Mutational analysis of a nanobody designed against a LysR family regulator

The starting design is a 121-residue nanobody (VHH) with no well-defined position on its target, a LysR family transcriptional regulator from Enterobacterales. The target sequence may represent a single domain of that protein. All structures and effects described here are computed, and none has been confirmed by experiment.

Target sequence: MLANLEVKWLYDVIALEESRSFTLAAKARNISQSSFSRRIQSLEASLGFSIFDRSANPLQLTNRGKIFVGYARNMLDDMDFSDQPY

Starting nanobody: QVQLQESGGGLVQPGGSLRLSCAASGRTSSINSVSWFRQAPGKEREFVAVARLYSGKTFYADSVQGRFTVSRDDAKNTVYLQMNSLKPEDTAVYYCAISLSVIRPREYDYWGQGTQVTVSA

Computed backbone of the complex, before any changes:
């Protein structure tokens, strides 16, 4: 169920997918690791599935997570309204 | 881990056309965008064009709008810059650059070596 998807969650998910590290992703998002981790957990609870396989080293996406990240990338790319992309 | 190779530069008369290629190799699975920049002698490097690979959107600098077109061949991991109606002011070294991140789209992670374009009578 995707009742309350927030845009900040899309940025959080992409940051974690790109860095594969909760610490680095939290730093990139300018929040504490504990706050970042809670936001990811809240998103996964809202979705009803895990995006990330935390048992993997390095951190990996679940199969459903790969699909979700694909949609998140398309949505964020479409929302960039800059007339000067440089 | 990503190498970029530009090609297709050369000497051309005003009004002529060239097609530049930017071929990517290595670990290319996460490329978000491919951009073209140029730098003329004594000037700062300037943006020319970008192809955003997930949305398919393209953007151009005002100075090249309507004359240059970006296209891509995903099977070859290659992006092209078609340059038409070339002017002496287009003379520069052209670089391709890639961004790996949709959330930091103007952080260019890898750059090519450049290809010279010279437009002169």

Residues are numbered sequentially along each chain, without an antibody numbering scheme, and all mutations are in the nanobody. Each variant is made from, and compared with, the parent sequence, meaning the best design up to that point.

1. V50T, in CDR2, is predicted to be damaging. Threonine has nearly the shape of valine but replaces a methyl group with a hydroxyl. Neither the variant nor the starting design is placed reliably on the target, so no contact explains the difference. V50 is retained.

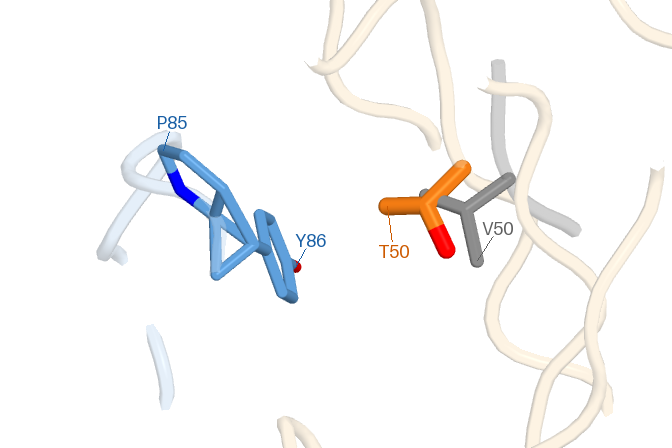
The V50T site with target P85 and Y86; in all close-ups the old side chain is gray, the new one orange and the target's residues blue. Dashes in these pictures mark polar contacts in a single prediction; only those that persist from model to model count as bonds in the text.

2. S101Y and I103R, made together in CDR3, reduce predicted binding. One replaces a small polar side chain with an aromatic ring, and the other replaces a hydrophobic side chain with a long, positively charged one. The binding mode remains undefined, and the loss cannot be assigned to either mutation. Both are discarded.

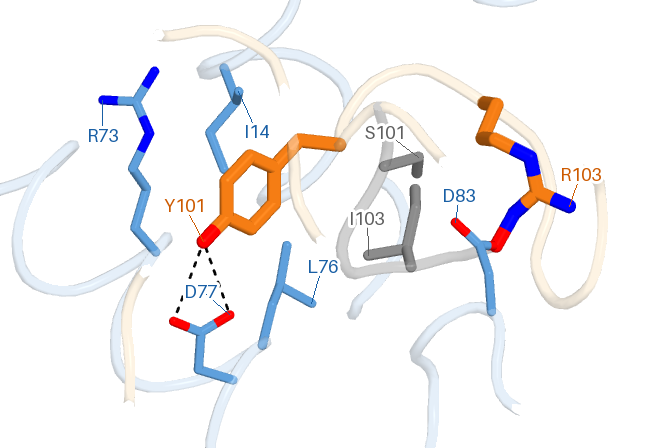
S101Y and I103R with target I14, R73, L76, D77 and D83, with the old binder laid onto the new pose.

3. The combination of K57R in CDR2 and I103S in CDR3 is predicted to be harmful. K57R conserves the positive charge, whereas I103S removes most of a nonpolar side chain. Variants 2 and 3 both give up I103, which hints that it is useful, but each carries a second mutation and neither has a dependable pose. The starting design remains the parent sequence.

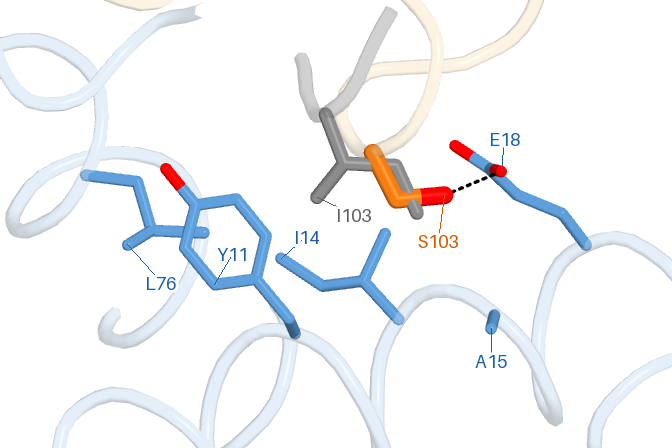
I103S with target Y11, I14, A15, E18 and L76.

4. R52K and Y54I, both in CDR2, are together predicted to stabilize the complex. The nanobody now adopts a defined position against the helix near the target's C-terminus. K52 lies against target D77 and D80, forming a salt bridge with D80 and a hydrogen bond to its backbone, while I54 rests on target R73, N74 and D77. A lysine suits this acidic stretch, although the original arginine was also positive, so charge alone does not explain the gain. The two contributions are not separated here, and both mutations enter the parent sequence.

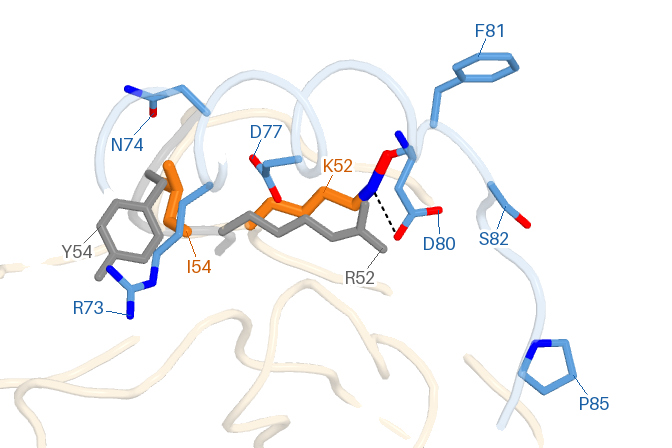
R52K and Y54I with target R73, N74, D77, D80, F81, S82 and P85.

5. V102A, in CDR3, is predicted to be advantageous. V102 is in contact with target I14, R73, L76 and D77, whereas A102 gives up that packing and makes a backbone hydrogen bond to target E18. Elsewhere, nanobody F47 gains contact with target F81 and Y86, and nanobody K57 with target N74. The K52 hydrogen bond to the D80 backbone is lost, as are the salt bridge from nanobody R104 to target E18 and the contact of nanobody Y108 with target Y86. The smaller side chain may let the loop settle differently, shifting the wider interface. A102 is carried forward.

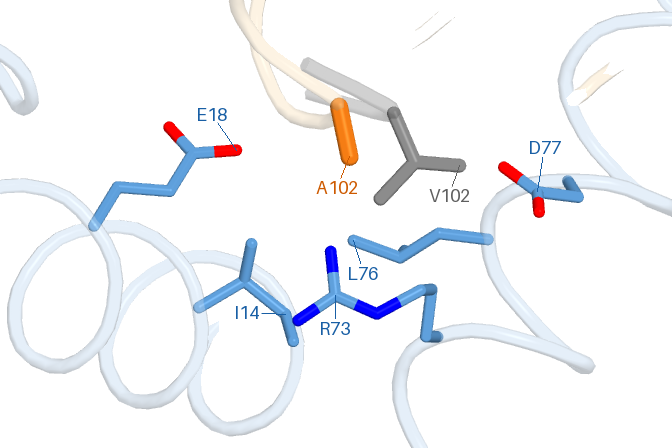
V102A with target I14, E18, R73, L76 and D77.

6. I54Y, which restores the original CDR2 tyrosine, is predicted to destabilize the complex. I54 contacts target R73, and the larger Y54 reaches both R73 and G70. However, nanobody F47 loses target F81, and nanobody K57 loses target N74. The ring may gain its local contact at the expense of the fit elsewhere. This reversion supports isoleucine at position 54 in the current background, and the parent sequence keeps it.

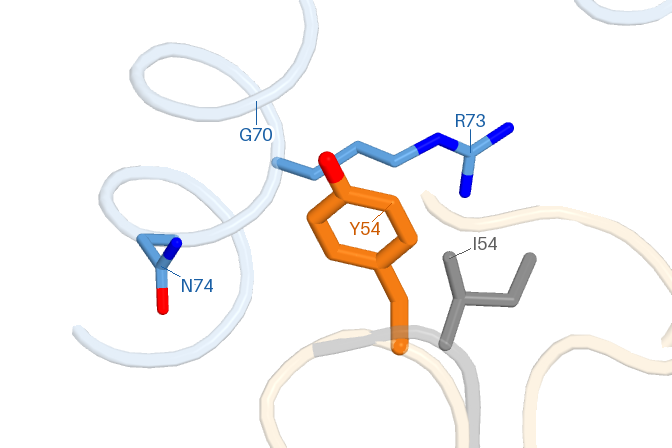
I54Y with target G70, R73 and N74.

7. With K52Y in CDR2 and R104L in CDR3, predicted binding is sharply reduced. In the parent sequence, K52 lies against target D77 and pairs with D80, and R104 donates a hydrogen bond to the backbone of target A28. The variant no longer has a defined binding mode. Removing two positive charges that face an acidic target is a plausible cause, but the share of each is unknown. Neither mutation is kept.

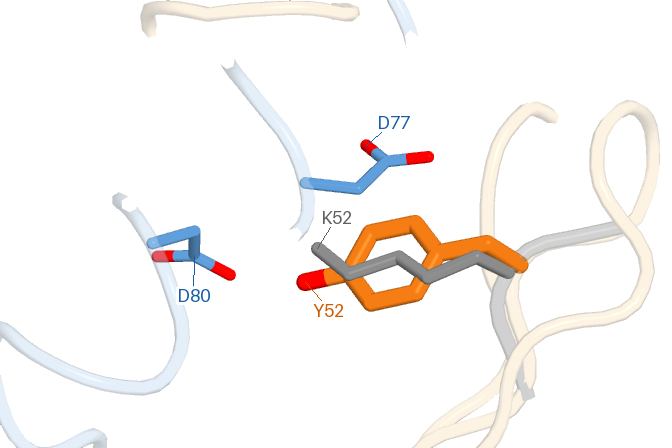
K52Y with target D77 and D80, with the variant laid onto the earlier design's pose.

8. The CDR3 pair A102N and R106V is predicted to be severely damaging. In the parent sequence, the A102 backbone bonds to target E18. R106 forms a salt bridge with target D80, hydrogen bonds to the backbones of D80 and Q84, and lies against Q84. Valine can reproduce none of these polar side-chain interactions, and asparagine adds bulk where alanine outperformed valine. Either change could account for the loss of a reliable pose, and both are rejected.

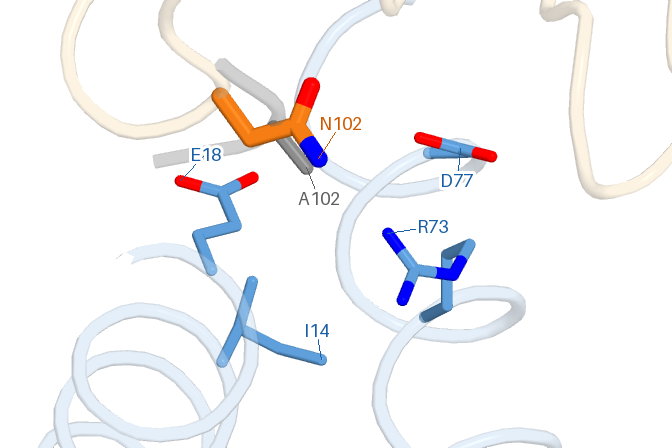
A102N with target I14, E18, R73 and D77, with the variant laid onto the earlier design's pose.

9. S99N, in CDR3, is predicted to be tolerated, with essentially no change. Neither serine nor asparagine makes a consistent contact with the target, which probably explains why this modest polar exchange matters so little. The parent sequence retains S99.

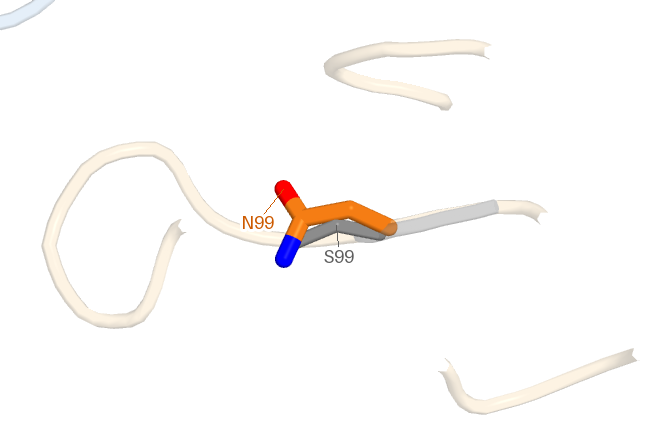
S99N, with no target residue close enough to be drawn.

10. F59H, in CDR2, improves predicted binding. F59 contacts target D77 and F81, whereas H59 sits against F81 and Y86. Nanobody V50, K52 and K57 all gain contact with F81, while framework residue F47 loses it. Histidine keeps a flat ring but is smaller and more polar than phenylalanine, and it may leave room for CDR2 to close around F81. The variant becomes the parent sequence.

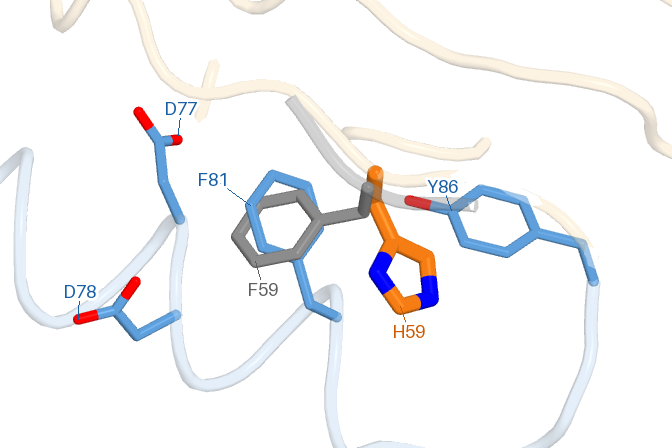
F59H with target D77, D78, F81 and Y86.

11. K57I, in CDR2, is predicted to be very harmful. K57 runs along target N74, D78 and F81 and forms a salt bridge with D78. With isoleucine, the nanobody cannot be placed with confidence. Lysine offers both a flexible hydrocarbon stem for packing and a terminal charge, and a shorter, branched, neutral residue probably lacks the reach as well as the ion pair. K57 stays.

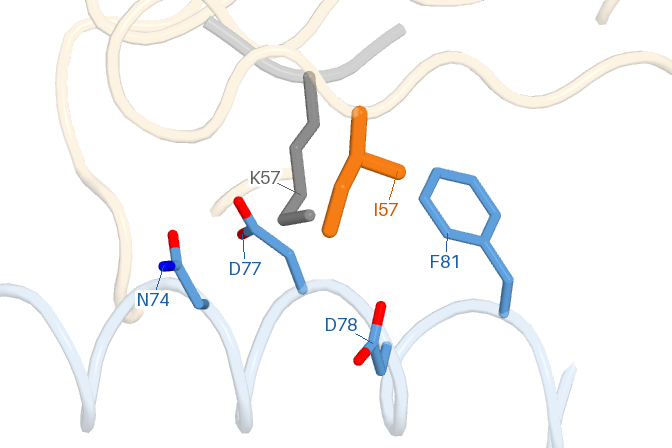
K57I with target N74, D77, D78 and F81.

12. S101N, in CDR3, is predicted to destabilize the complex strongly. S101 hydrogen bonds to target E18, and the variant loses its defined pose. Asparagine can also donate hydrogen bonds, so the site appears to depend on the small size and geometry of serine as well as its polarity. That reading is consistent with the tyrosine in variant 2, although that mutation was not tested alone. Serine is retained.

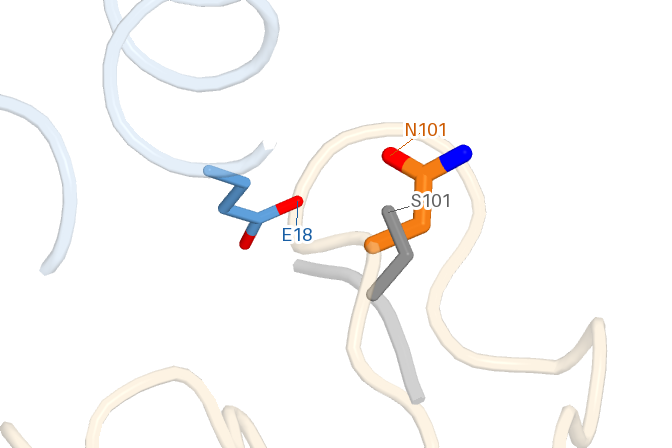
S101N with target E18.

13. R104V, in CDR3, greatly reduces predicted binding. R104 has no persistent target contact in the current parent sequence, yet the variant has no reliable binding mode. The contacts do not explain this result. Arginine may contribute longer-range attraction to the acidic target or support the loop conformation, which could also apply to R104L in variant 7. The mutation is discarded.

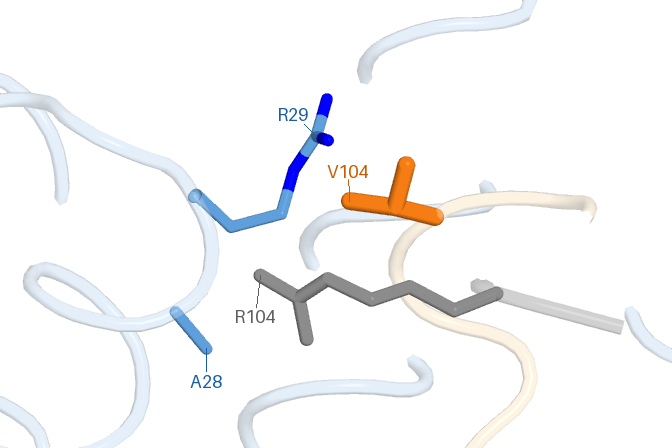
R104V with target A28 and R29.

14. N32Q, in CDR1, is predicted to be harmful. N32 only grazes target R73, whereas the longer glutamine forms a hydrogen bond with it. The contacts give no reason for the decline, and the case shows that an added hydrogen bond need not improve a design. The parent sequence keeps N32.

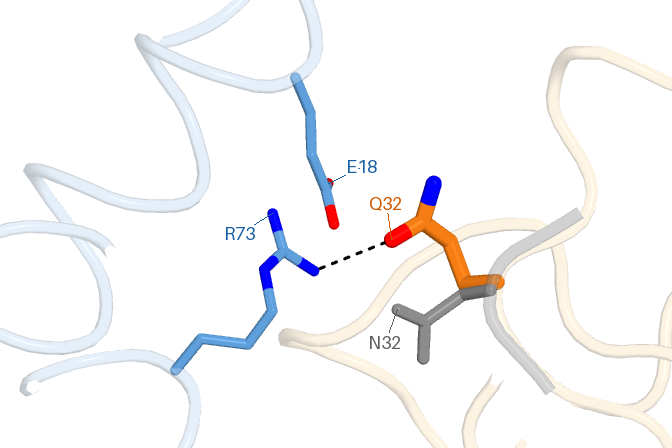
N32Q with target E18 and R73.

15. I103P, in CDR3, is predicted to be highly damaging. I103 covers a hydrophobic patch formed by target Y11, I14 and A15, and the proline variant has no settled position. Proline offers less nonpolar reach and restricts the backbone. Together with the arginine and serine of variants 2 and 3, this suggests a need for a sizeable aliphatic side chain, and I103 is kept.

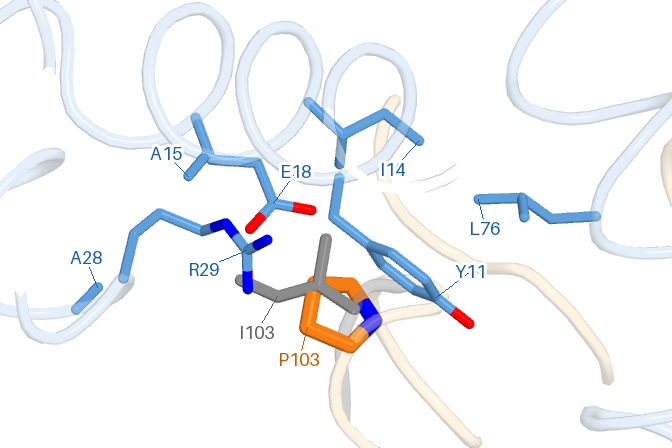
I103P with target Y11, I14, A15, E18, A28, R29 and L76.

16. With P105L in CDR3, predicted binding falls steeply. Both proline and leucine lie against target D80. The contact changes appear at nanobody H59, which loses target Y86 and gains a hydrogen bond to the F81 backbone. These small differences do not readily account for so large an effect, and proline may instead be needed to hold the shape of CDR3. The mutation is not adopted.

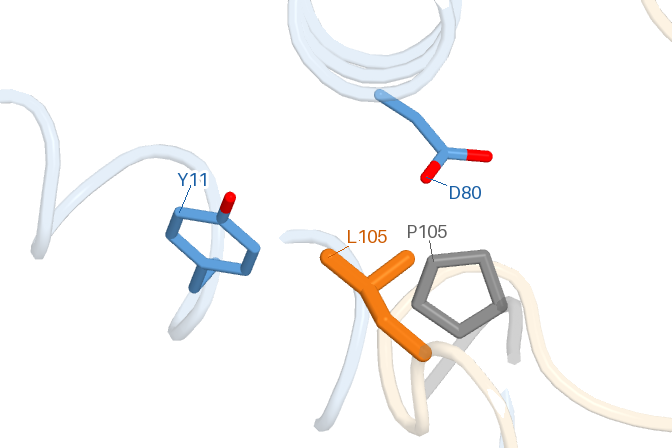
P105L with target Y11 and D80.

The best design overall is variant 10, which carries R52K, Y54I, V102A and F59H. Its predicted binding is greatly improved over the starting design, although the modelled interface is only moderately confident.

Final nanobody: QVQLQESGGGLVQPGGSLRLSCAASGRTSSINSVSWFRQAPGKEREFVAVAKLISGKTHYADSVQGRFTVSRDDAKNTVYLQMNSLKPEDTAVYYCAISLSAIRPREYDYWGQGTQVTVSA

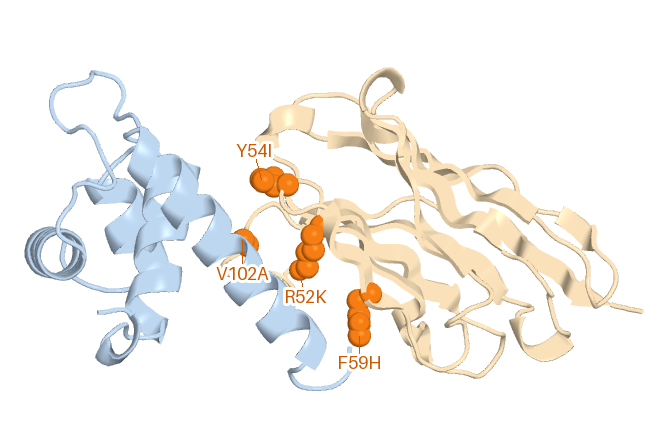
The whole final complex, with the target in pale blue, the binder in pale orange and the side chains that differ from the start as orange spheres.

Against this target, the predictions favor a binder that engages two helical surfaces and the C-terminal tail through CDR2 and CDR3. The acidic stretch calls for long, positive side chains, with nanobody K52 and R106 paired to target D80 and nanobody K57 to target D78. Nanobody S55 adds a hydrogen bond to target D77, and R106 also bonds to the backbones of D80, Q84 and P85. The target's aromatic residues provide packing surfaces: F81 for nanobody V50, K52, K57 and H59, and Y86 for nanobody F47, H59 and R106. Histidine is preferred to phenylalanine at position 59, and isoleucine to tyrosine at position 54, beside target R73.

On the other helical surface, the predictions favor small residues, S101 and A102, at target E18, and the hydrophobic I103 on target Y11, I14 and A15. They also favor keeping P105 and R104, whose importance is not evident from contacts. The changes to avoid are replacing the binder's positive residues at this site with neutral hydrophobic ones, enlarging positions 101 or 102, and removing or introducing proline at the tested CDR3 positions. An extra local contact, as with Y54 or Q32, is not sufficient reason to accept a mutation.